Substitutions in a minibinder against a nuclear transport factor 2 family protein

The starting design is a helical minibinder of 77 residues, modelled against a nuclear transport factor 2 family protein from Pseudomonadota. Its first two helices lie against loops of the target, while its fifth helix and C-terminal tail reach into a largely hydrophobic pocket lined by strands and helices.

Target sequence: MTPNSAQAQTVKETLDSLIHAASSAHLEILETLYHNDMKIYMLAGSDQLHIMNKPDFIAHLKESMKDGNTPSTWANYHLVEADETYGHVIISRKVNLTGEEKIITLSIDFIFEDGRWQITREVIYT

Starting design: SLSPEERFDRLLEPLIEKMRSAGQTENFIKRFIRKMRRLFKELPDEEKEKVLSMNPLELVEYMAKSPEVFWMEYGPV

Computed backbone of the complex, before any changes:
């Protein structure tokens, strides 16, 4: 995979649009950008790994959208690399659960399938 | 004297106020309180006393490591 390639730019554009779709509660767009076999891994501290699959993640998003909150669109890209099939992004995001802004960092893996980039894996470092 | 559950509710009050000031919706806050109460109730008594001695920042950091609380603020990416 190559950083700053044309494919890397299209991965970044896809992730940017996903971030903005989340901010606007566009569930249909969000569902199309997550691969059916995707998993999200969260490492809680140094000793617990939590895993969520696509059905559970979509159910979680539906419940969260009833809250009416607007997630932050703040993003800091540390690495974007891709080839014609795979993409990898290291990114920081802001969360603000309790009124105290917190920066979290994720690694995100993509596959180009069905004419679009789709997320296959997220790893969230807390 | 207050029960551990009543003490926990009092500990949450400054946090709830901060969430409102930051623009969190009442639906989000209600869901957050429900999850926080559930997590506290399920703690062993020894851990309950540790939690009740925390300040609001410590409490958030401790509870946010739980998937139930973490996933509340985590949207797509």
């Amino acid at each position: 995979m190559t950083p700053n390639s044309a494919q890397a730019q299209t991965v970044k554009e896809t992730l940017d649009s996903l971030i903005h779709a989340a901010s606007s509660a566009h569930l249909e767009i969000l569902e199309t950008l997550y691969h059916n076999d995707m998993k999200i891994y969260m490492l809680a501290g140094s000793d617990q790994l939590h895993i969520m699959n696509k059905p559970d993640f979509i159910a979680h998003l539906k419940e969260s959208m009833k809250d009416g909150n607007t997630p932050s669109t703040w993003a800091n890209y540390h690495l974007v690399e891709a080839d014609e099939t795979y993409g990898h992004v290291i990114i920081s995001r802001k969360v603000n659960l309790t009124g105290e802004e917190k920066i979290i960092t994720l690694s995100i893996d993509f596959i180009f399938e069905d004419g679009r980039w789709q997320i296959t894996r997220e790893v969230i470092y807390t | 004297s207050l029960s551990p559950e009543e003490r926990f509710d009092r500990l949450l009050e400054p946090l709830i106020e901060k969430m409102r000031s930051a623009g969190q919706t009442e639906n989000f806050i209600k869901r957050f309180i429900r999850k926080m109460r559930r997590l506290f109730k399920e703690l062993p008594d020894e851990e309950k006393e540790k939690v009740l001695s925390m300040n609001p920042l410590e409490l958030v950091e401790y509870m946010a490591k739980s998937p139930e609380v973490f996933w509340m603020e985590y949207g797509p990416v």

Binder L15, K18, M19, A22, F28 and F32 gather around the target loop from L97 to E100. Binder Q24 and T25 hydrogen-bond to target N69, and binder R31 forms a salt bridge with target D67. At the pocket, binder F70, W71 and Y74 cover strand residues, and the terminal V77 meets target L15, L18, I19 and I108.

All structures here are predicted, and each effect comes from comparing computed interfaces, not from measurement. Every variant is judged against the parent sequence, meaning the best design up to that point. Substitutions always refer to the binder.

Variant 1. V77Q makes binding far more likely, by the model. Valine rests among aliphatic target residues and hydrogen-bonds only through its backbone. Glutamine instead lies against target I104 and L106 and hydrogen-bonds to target R93, which suggests that the pocket rewards a longer side chain able to engage its polar groups. This variant becomes the parent sequence.

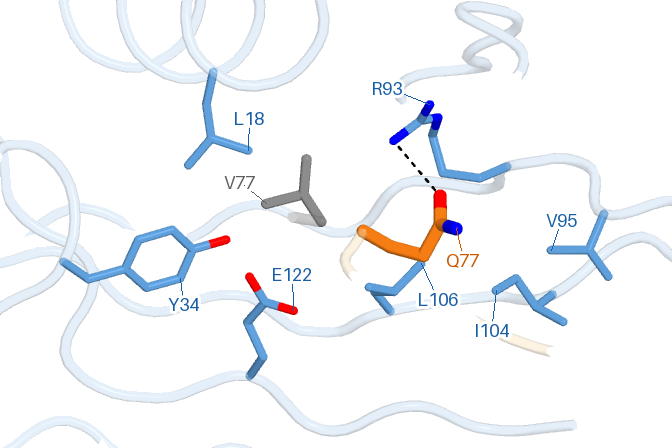
V77Q among target L18, Y34, R93, I104 and L106, with the old side chain gray, the new one orange and target residues blue. These views use one predicted model apiece and draw its polar contacts as dashes; the text follows the consensus of the predictions, so the two can differ.

Variant 2. R31V/E73R is far less likely to bind in the model. Valine gives up the salt bridge to target D67 and a hydrogen bond to target S64. At binder position 73, a salt bridge with target K102 is replaced by two positive charges close together. Either electrostatic change could account for the decline.

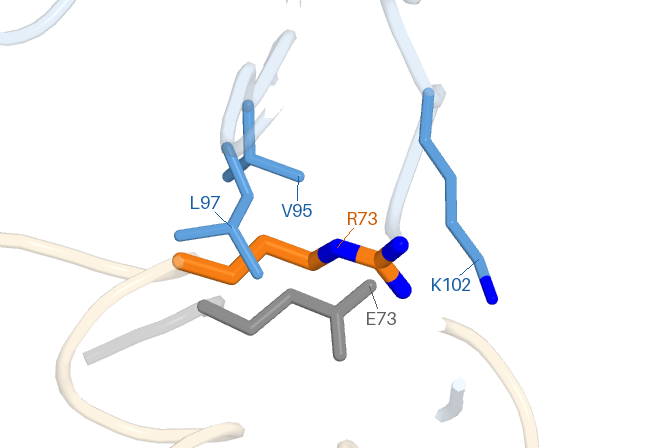
E73R beside target V95, L97 and K102.

Variant 3. With K18S/M19I, the predicted chance of binding falls steeply. Lysine lies along target T98, which the short serine scarcely reaches. Isoleucine touches target L97 and T98, but binder F32 loses its contact with target L97. Poorer packing around this loop is a plausible cause, although the substitutions are not separated.

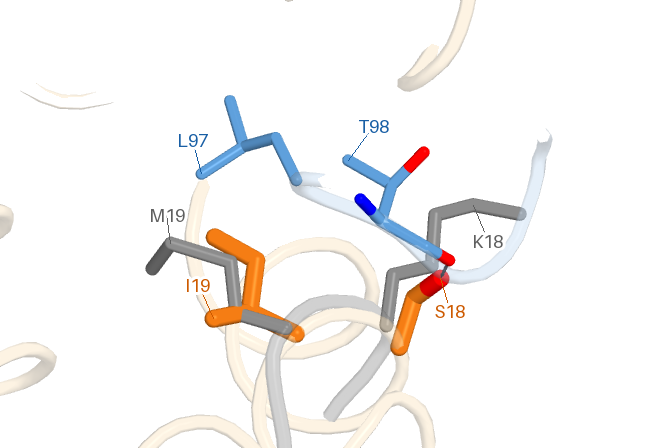
K18S and M19I with target L97 and T98.

Variant 4. G23I leaves the design far less likely to bind, according to the model. Neither side chain makes much contact with the target, so direct contacts do not explain the result. Glycine may permit a turn in this binder loop that branched isoleucine resists, and nearby binder K18 and A22 do lose contact with target T98.

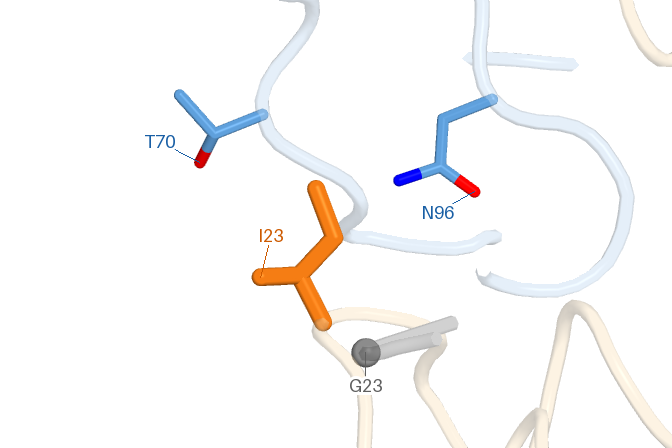
G23I near target T70 and N96.

Variant 5. The model rates K18N/Q77Y as much less likely to bind. Asparagine exchanges packing against target T98 for a hydrogen bond to its backbone. In the pocket, tyrosine keeps target L106 but loses target I104 and the hydrogen bond to target R93. It may surrender a polar anchor without gaining enough packing, though K18N could also contribute.

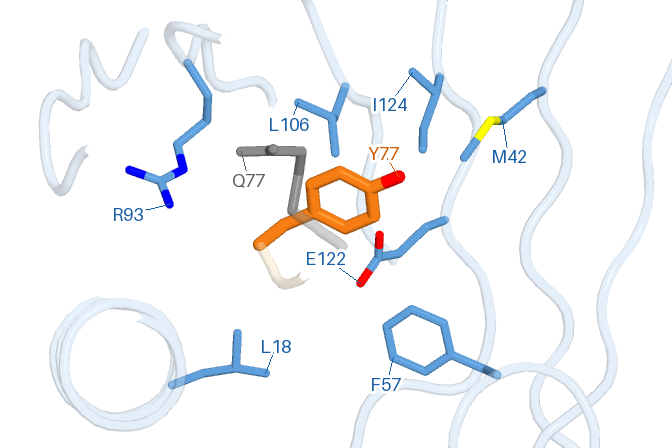
Q77Y among target L18, F57, R93, L106 and E122.

Variant 6. N27L sharply lowers the modelled likelihood of binding. Both side chains sit on helix 2 against target D67, but the variant loses the hydrogen bond from binder R31 to target S64, and contacts shift along helix 5. A polar amide probably suits this charged neighborhood better than leucine does.

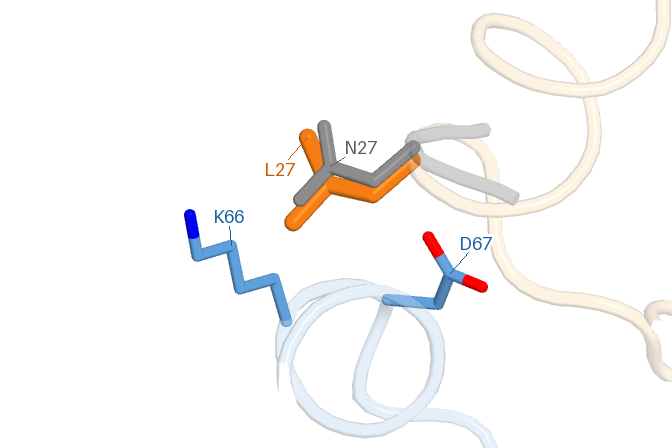
N27L next to target K66 and D67.

Variant 7. E73A/Q77W is more likely to bind, by the model. Alanine forfeits the salt bridge with target K102. Tryptophan, however, spreads across target I40, M52, F57, H60, L61 and I124 and hydrogen-bonds to target E122, while binder P76 gains contact with target R93. A large ring bearing a hydrogen-bond donor seems well matched to this pocket, though its effect is not isolated. Both substitutions enter the parent sequence.

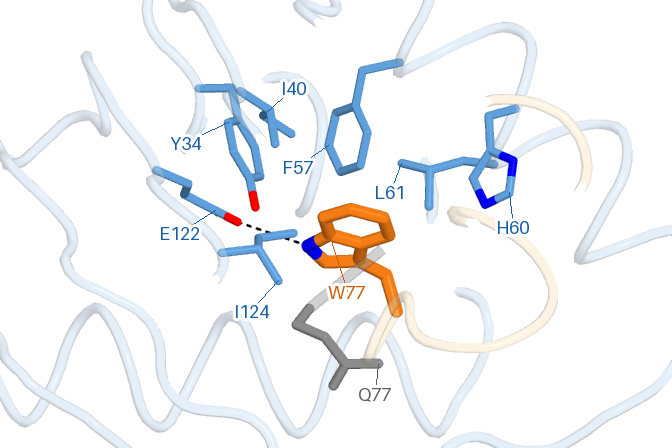
Q77W with target Y34, I40, F57, H60, L61, E122 and I124, the earlier binder superimposed on the new pose.

Variant 8. For A22G/A73S, predicted binding is far less likely. Glycine removes the methyl group that rests on target T98, and binder K18 also leaves that residue. Serine at binder position 73 makes closer contact with target L97. Lost packing and a more flexible end to helix 1 are possible explanations.

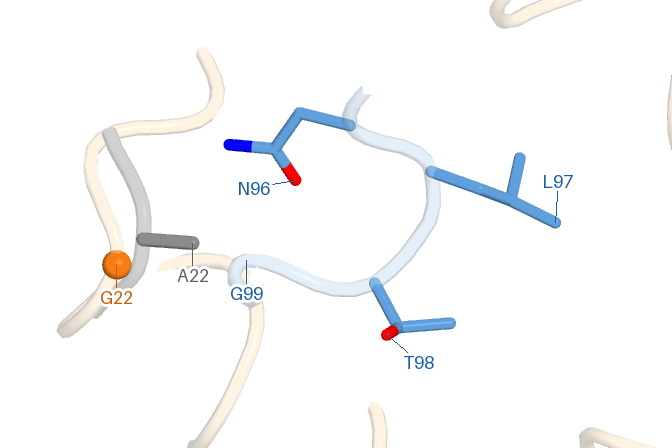
A22G beside target N96, L97, T98 and G99.

Variant 9. F28R/M72L reduces the computed likelihood of binding. Arginine stays against target D67 and N69 but lacks the phenylalanine's contact with target L97, which binder V60 also loses. Binder position 72 is peripheral with either side chain, so the charge introduced at position 28 is the more probable cause.

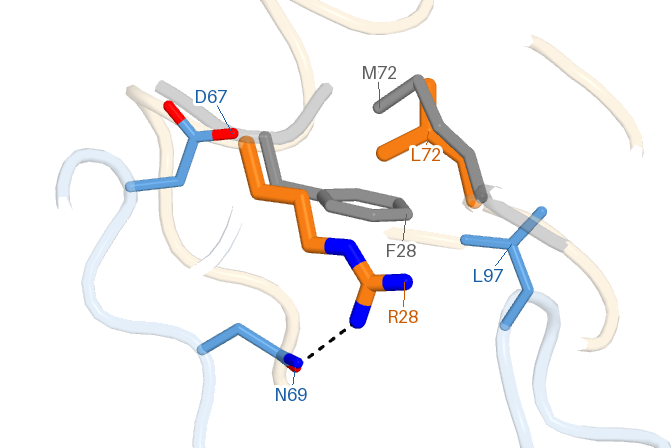
F28R and M72L with target D67, N69 and L97.

Variant 10. Q24K/W71M is about as likely to bind as the parent sequence, by the model. Lysine trades hydrogen bonds to target N69 and the backbone of target N96 and L97 for packing against that leucine. Methionine retains target M42 and M52 and exchanges target I40 and I124 for F57 and H60. The new packing may offset the losses, and neither substitution is kept.

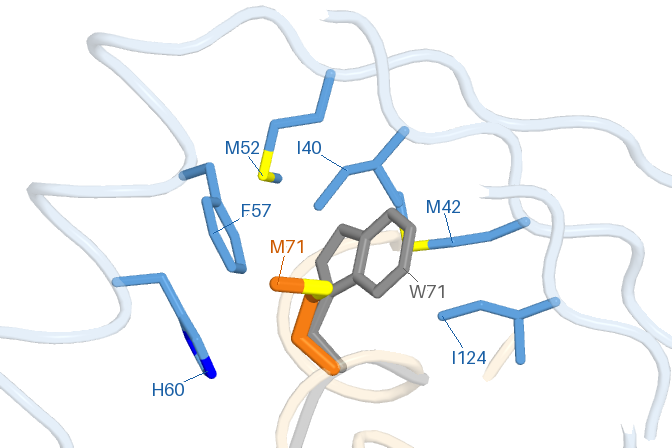
W71M among target I40, M42, M52, F57, H60 and I124.

Variant 11. K65R/P67E raises the predicted likelihood of binding. Backbone hydrogen bonding at binder position 65 extends from target H50 to include Q48, and the backbone of binder A64 now also bonds to target H50. Glutamate adds contact with target M52 and a hydrogen bond to target H60, despite lying near the acidic target D56. Closer attachment where helices 4 and 5 meet may outweigh that repulsion. The pair is carried into the parent sequence.

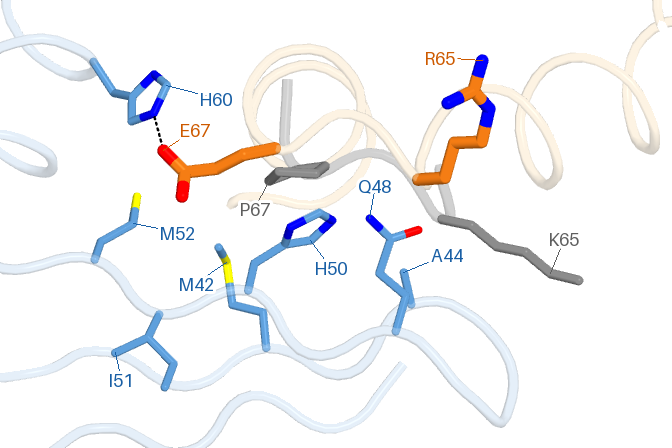
K65R and P67E with target Q48, H50, M52 and H60.

Variant 12. E67P/F70R leaves the modelled chance of binding essentially unchanged. Proline retains only target H50, and the backbone bonds from binder A64 and R65 to that residue disappear. Arginine covers much the same surface as phenylalanine and adds a hydrogen bond to target T126, which may compensate. The parent sequence is retained.

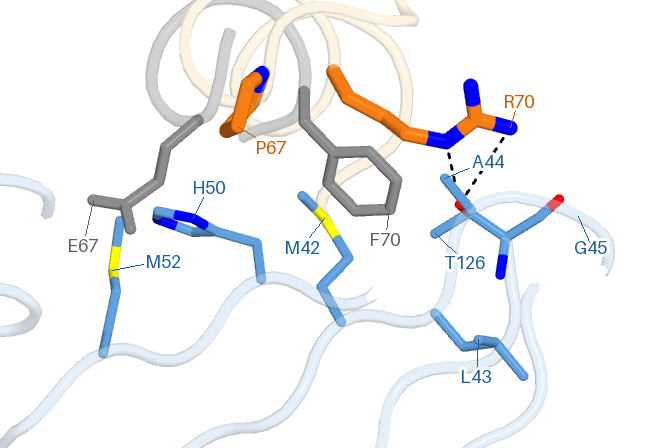
E67P and F70R with target M42, A44, H50, M52 and T126.

Variant 13. By the model, F28N is less likely to bind. Asparagine hydrogen-bonds to target N69 but gives up contact with target D67 and L97, and binder T25 loses a hydrogen bond to target N69. This single substitution suggests that nonpolar bulk between the two target loops is worth more than a new polar contact.

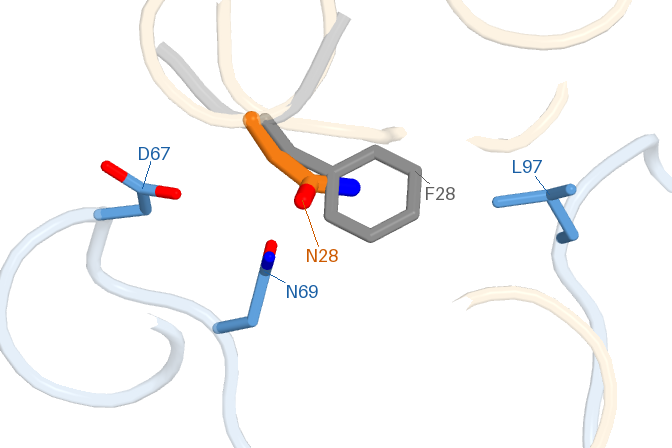
F28N with target D67, N69 and L97.

Variant 14. R65K/M72H makes predicted binding far less likely. Lysine only grazes target Q48 and H50, the backbone bonds from binder positions 64 and 65 are lost, and binder E67 leaves target M52. Histidine, like methionine, remains marginal to the interface. The contacts point to loosening at the end of helix 4, without excluding an effect of M72H.

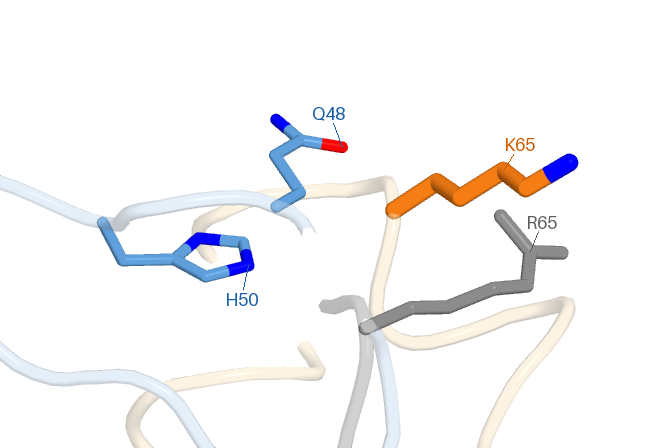
R65K beside target Q48 and H50.

Variant 15. A large drop in the computed likelihood of binding follows N27Y/P76L. Tyrosine adds contact with target K66, but the neighboring binder T25 and F28 lose interactions with target N69. In the tail, leucine lacks proline's backbone hydrogen bond to target R93 and its contact with target I124. Either site could be responsible.

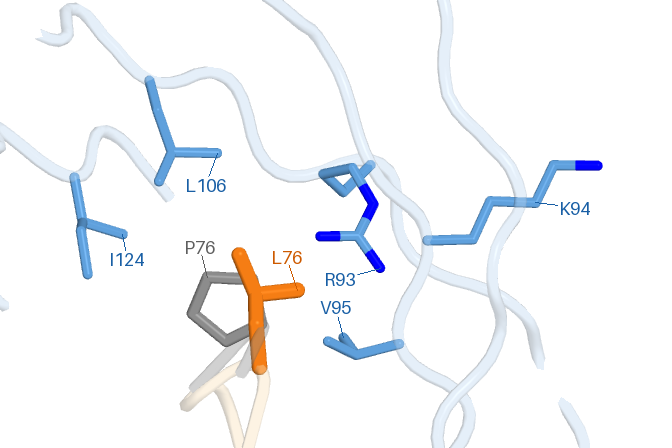
P76L among target R93, V95, L106 and I124.

Variant 16. Y74Q/P76D is much less likely to bind, as modelled. Glutamine touches target M42 in place of K102 and T126. Aspartate loses proline's packing and its backbone bond, and forms no salt bridge with the nearby target R93. Making both positions more polar probably unseats the tail from the strands.

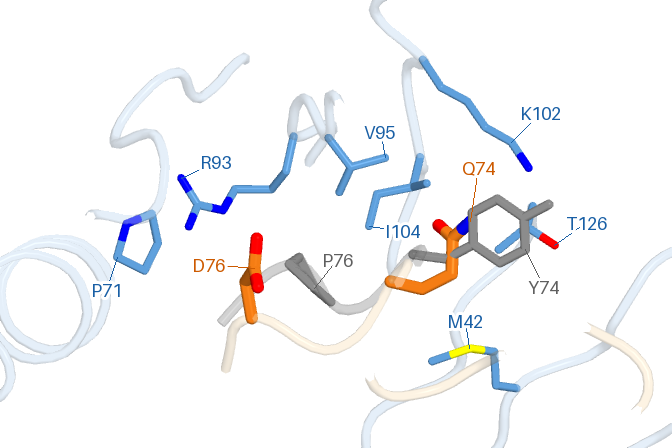
Y74Q and P76D with target M42, R93, V95, K102 and T126.

Variant 17. The model finds Q24N/F28I about equally likely to bind. The shorter asparagine keeps a hydrogen bond to the backbone of target L97 and also rests against that residue. Isoleucine preserves contact with target D67 and N69, though not L97. Retaining an amide and a nonpolar side chain may be sufficient here. The parent sequence stays as it is.

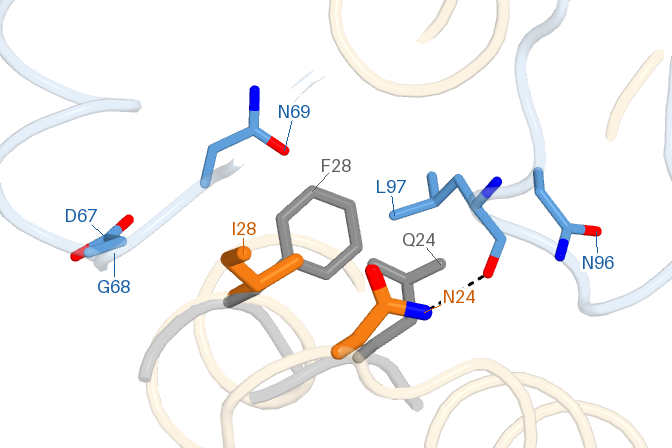
Q24N and F28I with target D67, G68, N69, N96 and L97.

Variant 18. With F28I/F32W, binding becomes far less likely in the model. Isoleucine again misses target L97, and tryptophan moves to target T98, so neither position now covers the leucine. Binder Q24 also loses its bond to target N69. Because F28I is tolerated in variant 17, F32W or the combination is the likelier cause.

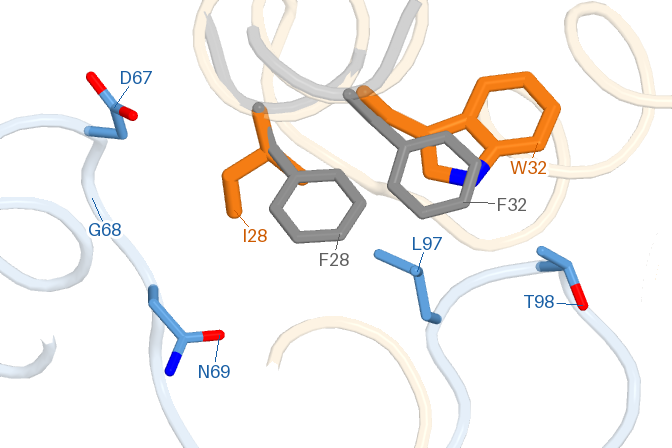
F28I and F32W with target D67, N69, L97 and T98.

Variant 19. F28Q/E67P greatly reduces the predicted chance of binding. Glutamine hydrogen-bonds to target N69 but leaves target L97, and binder Q24 loses its own bond to that asparagine. Proline gives up target M52 and H60. The result resembles those of other polar replacements at binder position 28, although E67P may add to it.

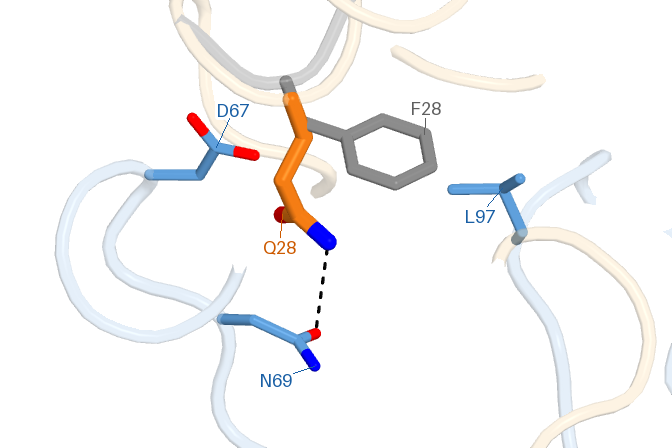
F28Q with target D67, N69 and L97.

The best design is variant 11, which carries K65R/P67E/E73A/V77W relative to the start. By the model it is far more likely to bind than the starting design, and its interface is predicted with confidence.

Final design: SLSPEERFDRLLEPLIEKMRSAGQTENFIKRFIRKMRRLFKELPDEEKEKVLSMNPLELVEYMARSEEVFWMAYGPW

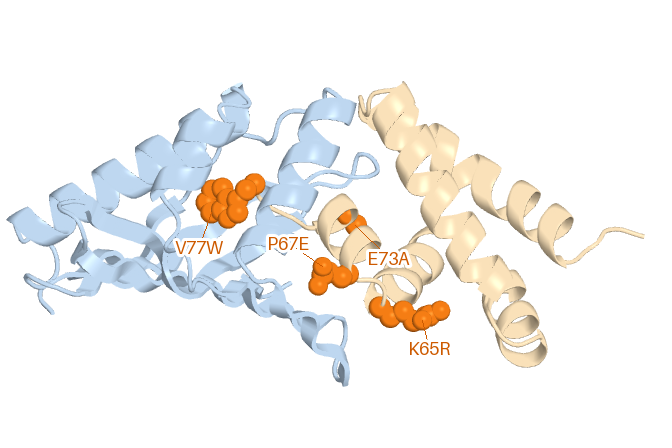
The final complex, with the target pale blue, the binder pale orange and side chains that differ from the start as orange spheres.

In the pocket, the predictions favor a residue at binder position 77 that combines broad packing with hydrogen bonding. In the final model, tryptophan touches target L15, L18, I19, F57, R93 and L106 and bonds to target Y34 and E122. These partners largely differ from those in variant 7, so its exact placement is uncertain. Binder Y74 and P76 support the tail, and variants replacing them fare poorly. Binder positions 70 and 71 cover the strands with large side chains, which need not be aromatic in the pairs tested. Binder R65 and E67 are favored together, alongside backbone hydrogen bonds to target Q48 and H50.

At the target loops, the predictions favor nonpolar packing around target L97 and T98, supplied by binder M19, A22, F28, F32 and the long side chain of K18. Polar binder T25, N27 and R31 suit the region of target D67 and N69, and glycine is preferred at binder position 23. The changes to avoid are a polar residue at position 28, a bulky hydrophobic one at 23 or 27 and, on the evidence of paired substitutions, shortening at 18, 22 or 31, tryptophan at 32, or a positive charge facing target K102.